# Swapping side chains on a minibinder against a clostridial thioredoxin

A tryptophan lies just ahead of the two active-site cysteines of thioredoxin, offering a broad aromatic ring on a surface loop. This site, on a thioredoxin from Clostridia, was the target of an 81-residue helical minibinder.

Target sequence: MTPVTITKENFAELVERAEKPVLVDFWAPWCVYCRRIGPAVDQIAQQYDGQLVVGKVNIDEQPELEERFQVDTIPTLLLFRNGQAGEPLIAPGSKAQIVDWAGL

Starting binder sequence: QSKKERRRERLEELYDIVLEILEENGNQTEEEVEEVADIVNEKFHEIRELLGKDYIKYGRKLYELKSIEEILELIEELINQ

Here is the predicted structure of the unmutated complex.
Amino acid sequence: MTPVTITKENFAELVERAEKPVLVDFWAPWCVYCRRIGPAVDQIAQQYDGQLVVGKVNIDEQPELEERFQVDTIPTLLLFRNGQAGEPLIAPGSKAQIVDWAGL
Amino acid sequence: QSKKERRRERLEELYDIVLEILEENGNQTEEEVEEVADIVNEKFHEIRELLGKDYIKYGRKLYELKSIEEILELIEELINQ
Repeated sequence: MTPVTITKENFAELVERAEKPVLVDFWAPWCVYCRRIGPAVDQIAQQYDGQLVVGKVNIDEQPELEERFQVDTIPTLLLFRNGQAGEPLIAPGSKAQIVDWAGL
Repeated sequence: QSKKERRRERLEELYDIVLEILEENGNQTEEEVEEVADIVNEKFHEIRELLGKDYIKYGRKLYELKSIEEILELIEELINQ
């Protein structure tokens, strides 16, 4: 399963009303570190299919979501359970770091 | 050393690196400008805590620039804040 694209228009359905945990990757095309960690995020989406949903928010296209979640740096990962985000993971360096943080 | 002083020092170091690259390059291809932008963006990421909201603002702007001279001007703008 590839990560889903999350926008302000679909956020309520895809994240707030999701029955499974949703891992959200806030990124931008110009962000070198976002591009470096992207494959790890993609692998998690595939490996944990059925246990969680992985989505991506392009902050250049989604200023309202950037502001709502106070994303001051990227990449920033948030894990939503029952529509509520836990502590952010800022600029992870590896798949293992993301897996550990997410409790997977 | 204050956060403002550390930010300026790190940005001045970056400016000097990019200036040296500019002085060594006789021909600026699109690829060379993008490579310099990547160097700058990596440094912005390293000091993102010092940059705060400027990290995203100037990271976005960086990739709109067409020359190393413009990249230097952007860094100088950050230094003078």

Every structure and binding change described here was predicted by computation, and none was measured.

In the starting model, the binder's second helix ran past target W30, Y33 and R36. Its third helix faced target W30 and I59, the acidic D60 and E66, and the target loop from D72 to I74. Each trial made one or more swaps in the reference, meaning the best design so far, and was judged against it. Residues belong to the binder unless marked as the target's.

## Trial 1: H45Y

The swap H45Y, in helix 2, was predicted to be neutral and was not kept. Tyrosine rested against target Y33 much as histidine had, so the larger ring found no new partner. Elsewhere, R48 left target T73 and Y55 lost its hydrogen bond to the backbone of target I74, at no evident overall cost.

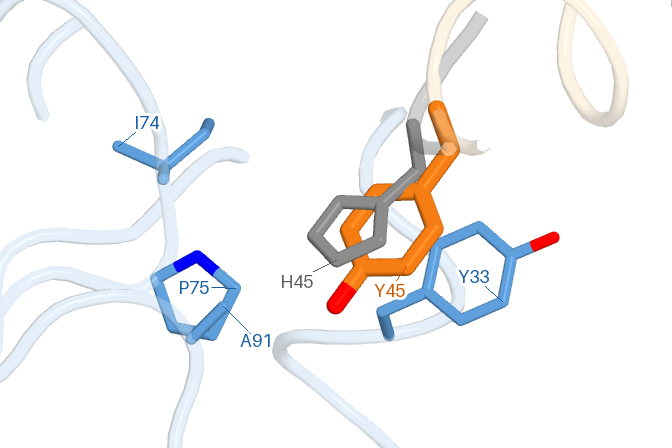
H45Y, with the old side chain in gray, the new one in orange, and target Y33, I74, P75 and A91 in blue. Throughout, dashed lines are the polar contacts of just the one model drawn; a bond that most other predictions lack is treated as absent in the text.

## Trial 2: I56S

I56S, in helix 3, was predicted to impair binding severely. Isoleucine had nestled among target W30, I59, D72 and T73, whereas the serine variant could not be placed reliably on the target. A small polar side chain probably cannot replace that much nonpolar packing.

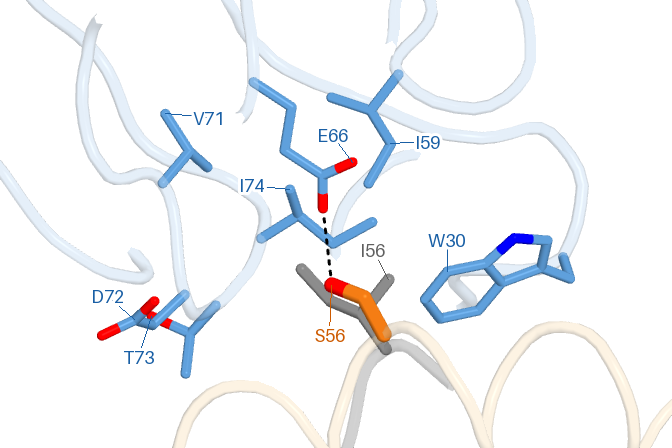
I56S among target W30, I59, E66 and V71 to I74.

## Trial 3: G59A

Predicted affinity was about the same with G59A, in helix 3, so glycine stayed. Glycine had only grazed target W30, and the alanine methyl group lay against the ring. That gain may have been offset by the loss of the R48 contact with target T73 and the Y55 hydrogen bond to target I74.

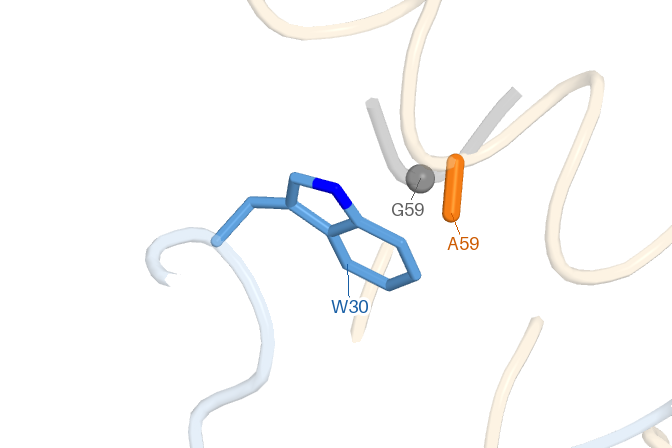
G59A beside target W30.

## Trial 4: H45Y, I47M and I56K

The combination of H45Y, I47M and I56K was inferior by the score, and it yielded no dependable model of the complex. H45Y had been neutral alone, and I47 in helix 2 had no consistent contact with the target. Suspicion therefore fell on I56K, which put a charge where isoleucine had met target W30 and I59, although this trial did not isolate it.

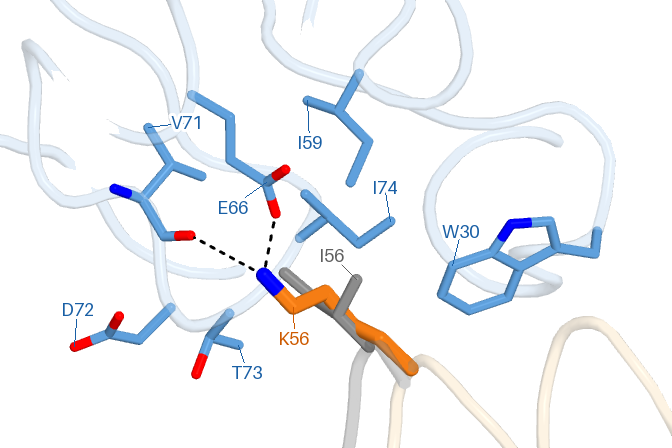
I56K with target W30, I59, E66 and V71 to I74.

## Trial 5: R60Y

Swapping in tyrosine with R60Y was predicted to diminish binding. From helix 3, arginine had leaned on target W30 while forming salt bridges with target D60 and E66. The variant's position on the target was uncertain, but tyrosine has no positive charge to offer those acids, which plausibly explains the decline.

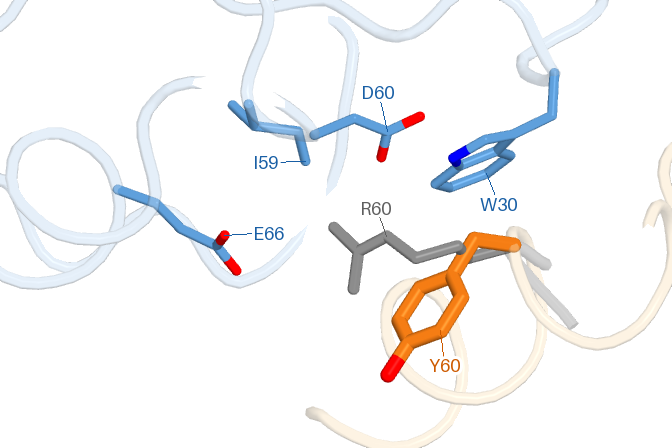
R60Y near target W30, I59, D60 and E66.

## Trial 6: Y63S

Y63S, in helix 3, was predicted to boost binding greatly, and the variant became the reference. Serine still touched target W30, as tyrosine had, and the differences appeared elsewhere. N41 gained a hydrogen bond to the backbone of target V32, H45 gained one to the backbone of target I74, and Y55 settled against that same isoleucine, while R48 lost contact with target T73.

The bulky tyrosine may have kept the binder from seating fully. The effect of a swap can thus show up well away from the residue that changed.

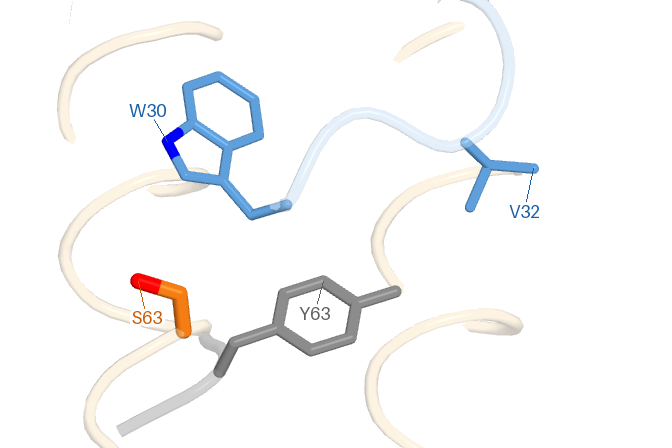
Y63S next to target W30 and V32.

## Trial 7: N41D

Predicted affinity was higher with N41D, in helix 2, and the swap was carried forward alongside Y63S. Both side chains touched target W30 and V32 and hydrogen-bonded to the valine's backbone, so the contacts alone did not explain the gain. One possibility is that a charged carboxylate accepts a backbone NH hydrogen bond more strongly than a neutral amide does.

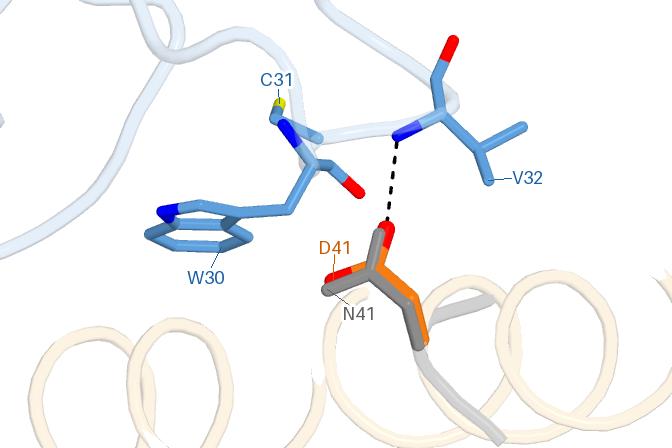
N41D alongside target W30, C31 and V32.

## Trial 8: E46D

E46D, also in helix 2, left predicted binding essentially unchanged, and the reference stood. Glutamate had hardly reached target Y33, whereas the shorter aspartate formed a hydrogen bond with it. Such a bond may bring little net benefit when it merely replaces bonds to water.

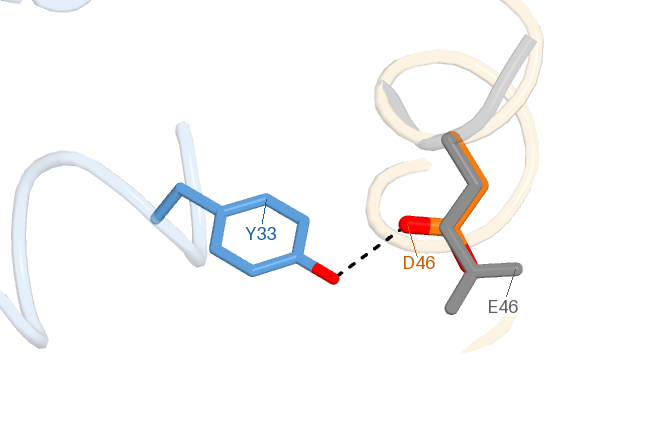
E46D and target Y33.

## Trial 9: D38L

The swap D38L was predicted to be strongly deleterious. In the reference, this helix 2 aspartate lay against target V32 and formed a salt bridge with target R35. Leucine made only glancing contact with either, and D41 lost its packing against target W30. The charge pair probably helped hold this end of the helix in place.

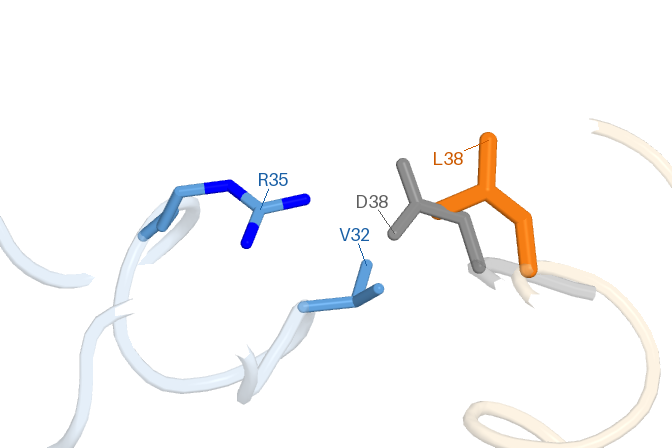
D38L opposite target V32 and R35.

## Trial 10: D38T

With D38T, predicted affinity was again much lower. Threonine just brushed target V32 and made no salt bridge, and D41 once more came away from target W30. Since a small polar residue fared poorly, as a larger nonpolar one had, the negative charge seemed to be what mattered at position 38.

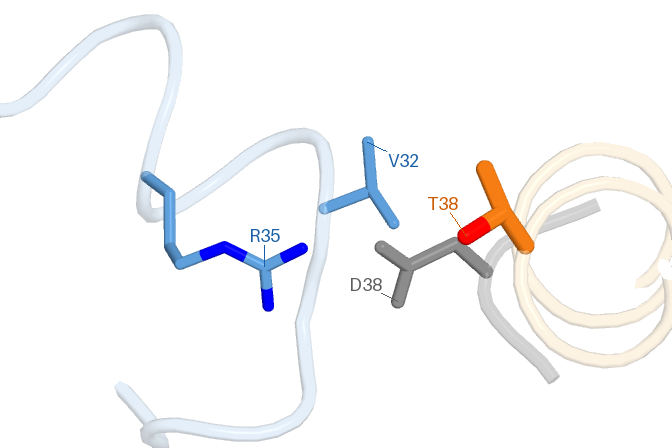
D38T with target V32 and R35.

## Trial 11: R60E

Reversing a charge with R60E was predicted to impair binding sharply. Glutamate preserved the contact with target W30, but it put a negative charge close to target D60 and E66, where arginine had formed salt bridges. Attraction had presumably turned into repulsion, and a new contact between Y55 and target W30 did not make up for it.

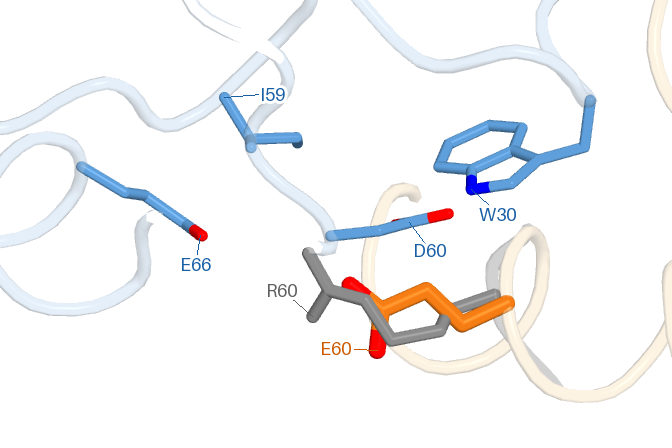
R60E beside target W30, I59, D60 and E66.

## Trial 12: G59V

G59V was far inferior by the score. Valine pressed against target W30, which glycine had scarcely met, but helix 2 suffered: D38 lost both target V32 and its salt bridge with target R35, and D41 lost target W30. Given that alanine had been tolerated in the starting design, there appeared to be room for a methyl group, while a branched side chain may have wedged the proteins apart.

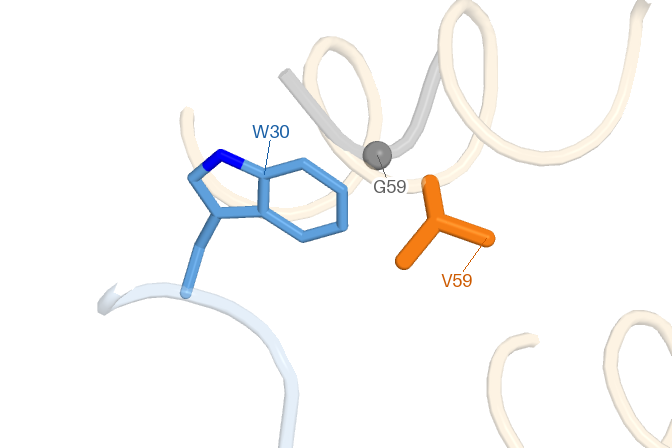
G59V next to target W30.

## Trial 13: E42I, H45N and E46D

Together, E42I, H45N and E46D were predicted to improve binding, and all three helix 2 swaps entered the reference. Position 42 gave up a salt bridge with target R36, and its isoleucine covered target V32 as well as Y33. N45 preserved the histidine's contact with target Y33 and its hydrogen bond to the backbone of target I74. D46 both touched and hydrogen-bonded to target Y33.

In helix 3, K53 came to rest on target D72, and Y55 exchanged its contacts with target I74 for one with target W30. Nonpolar packing by I42 is a reasonable explanation, but no single swap can take the credit, and E46D alone had been neutral.

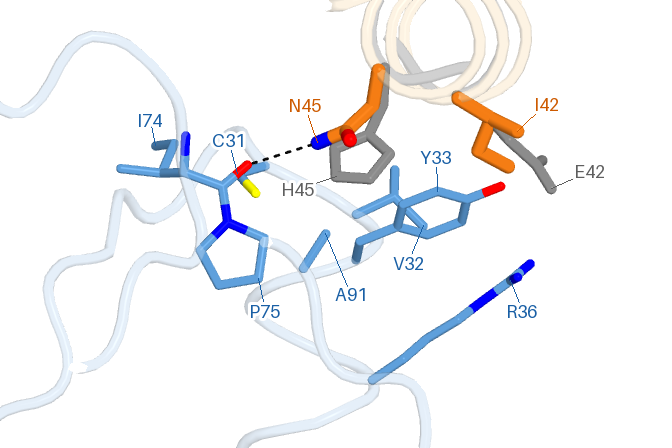
H45N and E42I among target residues including V32, Y33, R36 and I74.

## Trial 14: D41S

D41S was predicted to diminish binding greatly. Aspartate had lain against target V32 and bonded to its backbone, whereas serine bonded to the backbone of target W30 instead. The change rippled outward: Y55 regained target I74 and I56 reached target W30, but D46, K53 and R60 lost their packing against target Y33, D72 and W30, respectively. Short and uncharged, serine was probably unable to reproduce the aspartate's hold.

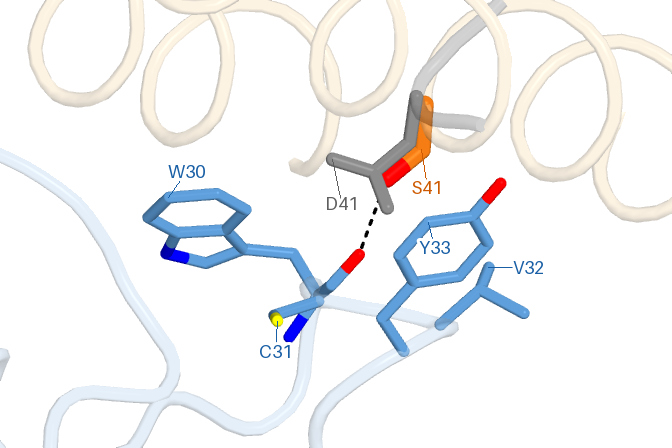
D41S with target W30, C31, V32 and Y33.

## Trial 15: I56V, G59N and R60V

Predicted affinity was far lower when I56V, G59N and R60V were combined in helix 3. No trustworthy arrangement of the complex emerged, leaving only the old contacts as a guide. The swaps shortened the side chain that had fitted against target I59 and V71 to I74, added bulk beside target W30, and removed the charge paired with target D60 and E66. Any of these could have contributed.

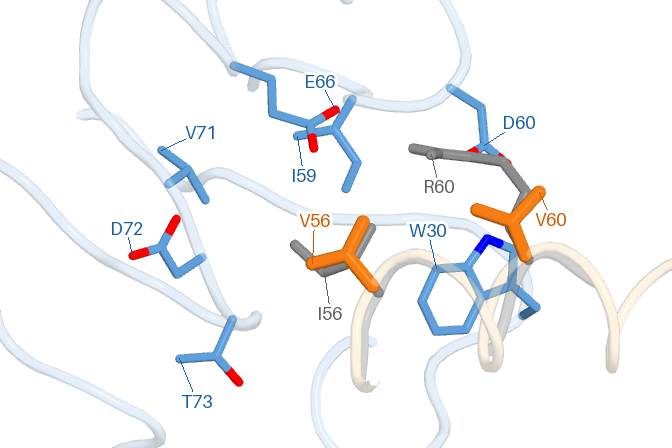
I56V and R60V, with the variant overlaid on the reference's pose, near target W30, I59, D60, E66 and V71 to T73.

## Trial 16: K53F, G59S and R60K

Another set of helix 3 swaps, K53F, G59S and R60K, was predicted to be highly deleterious, and the variant's binding mode remained unresolved. Phenylalanine removed a positive charge beside target D72, and serine added a polar group near target W30. Lysine kept the charge at position 60, though it may bridge target D60 and E66 less well than arginine's broad guanidinium group. The effects could not be separated.

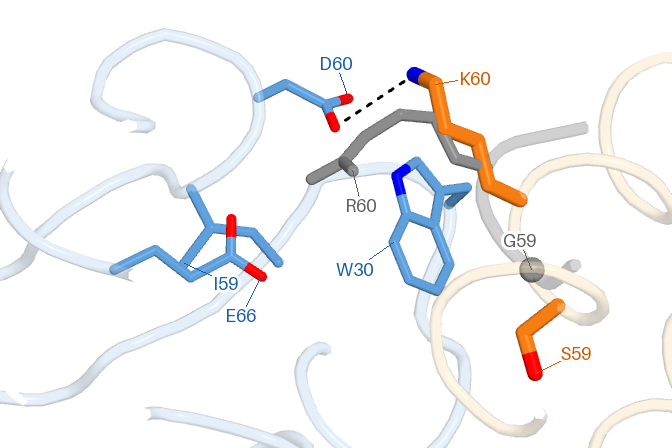
R60K and G59S near target W30, I59, D60 and E66.

## Trial 17: D38L, D41M and G52K

The variant carrying D38L, D41M and G52K was markedly inferior by the score. Leucine again forfeited the salt bridge with target R35. Methionine touched target W30 and V32 but lacked the backbone hydrogen bond, and loop position 52 only skimmed target D72 as either glycine or lysine.

I42 also lost target V32 and Y33, and N45 lost its bond to target I74, while R48, Y55 and I56 picked up new contacts. D38L had been very costly alone in an earlier reference, so the share of the other swaps was unclear.

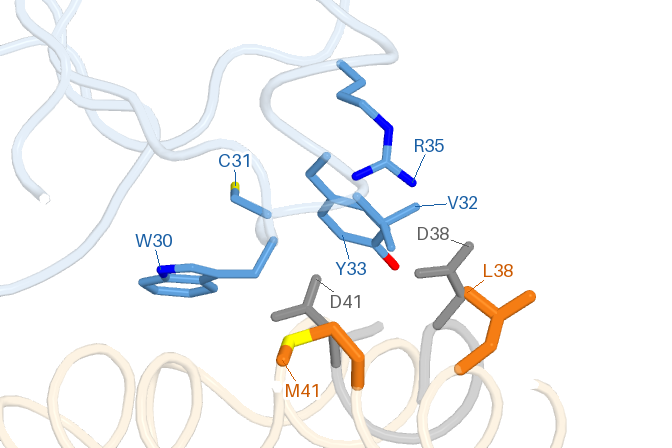
D41M and D38L alongside target W30 to Y33 and R35.

## The final design

The best design was the reference established in trial 13, carrying N41D, E42I, H45N, E46D and Y63S. It was far superior to the starting design by the score, and its interface was modelled with confidence.

Final binder sequence: QSKKERRRERLEELYDIVLEILEENGNQTEEEVEEVADIVDIKFNDIRELLGKDYIKYGRKLSELKSIEEILELIEELINQ

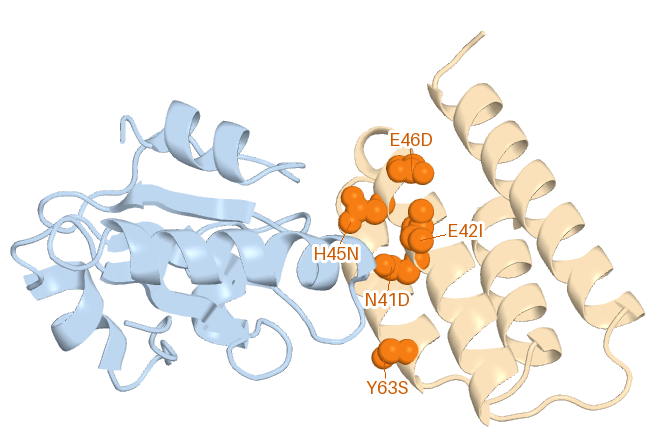
The whole final complex, with the target in pale blue, the binder in pale orange and the side chains that differ from the start as orange spheres.

## What this target wants from a binder

Along helix 2, the predictions favored aspartate at position 38 to pair with target R35, and another at 41 to bond with the backbone of target V32. Isoleucine at 42, asparagine at 45 and aspartate at 46 were favored as a group around target Y33, with the asparagine also reaching the backbone of target I74.

Along helix 3, they favored isoleucine at 56, against target I59 and the V71 to I74 loop, and arginine at 60, between target D60 and E66. Target W30 seemed to need room as well as contact, with serine preferred to tyrosine at 63 and glycine or alanine suitable at 59.

The predictions argued against removing the negative charge at 38 or 41, removing or reversing the positive charge at 60, making 56 polar, and placing a branched side chain at 59. Across the trials, an added contact was a poor guide unless the rest of the modelled interface held together.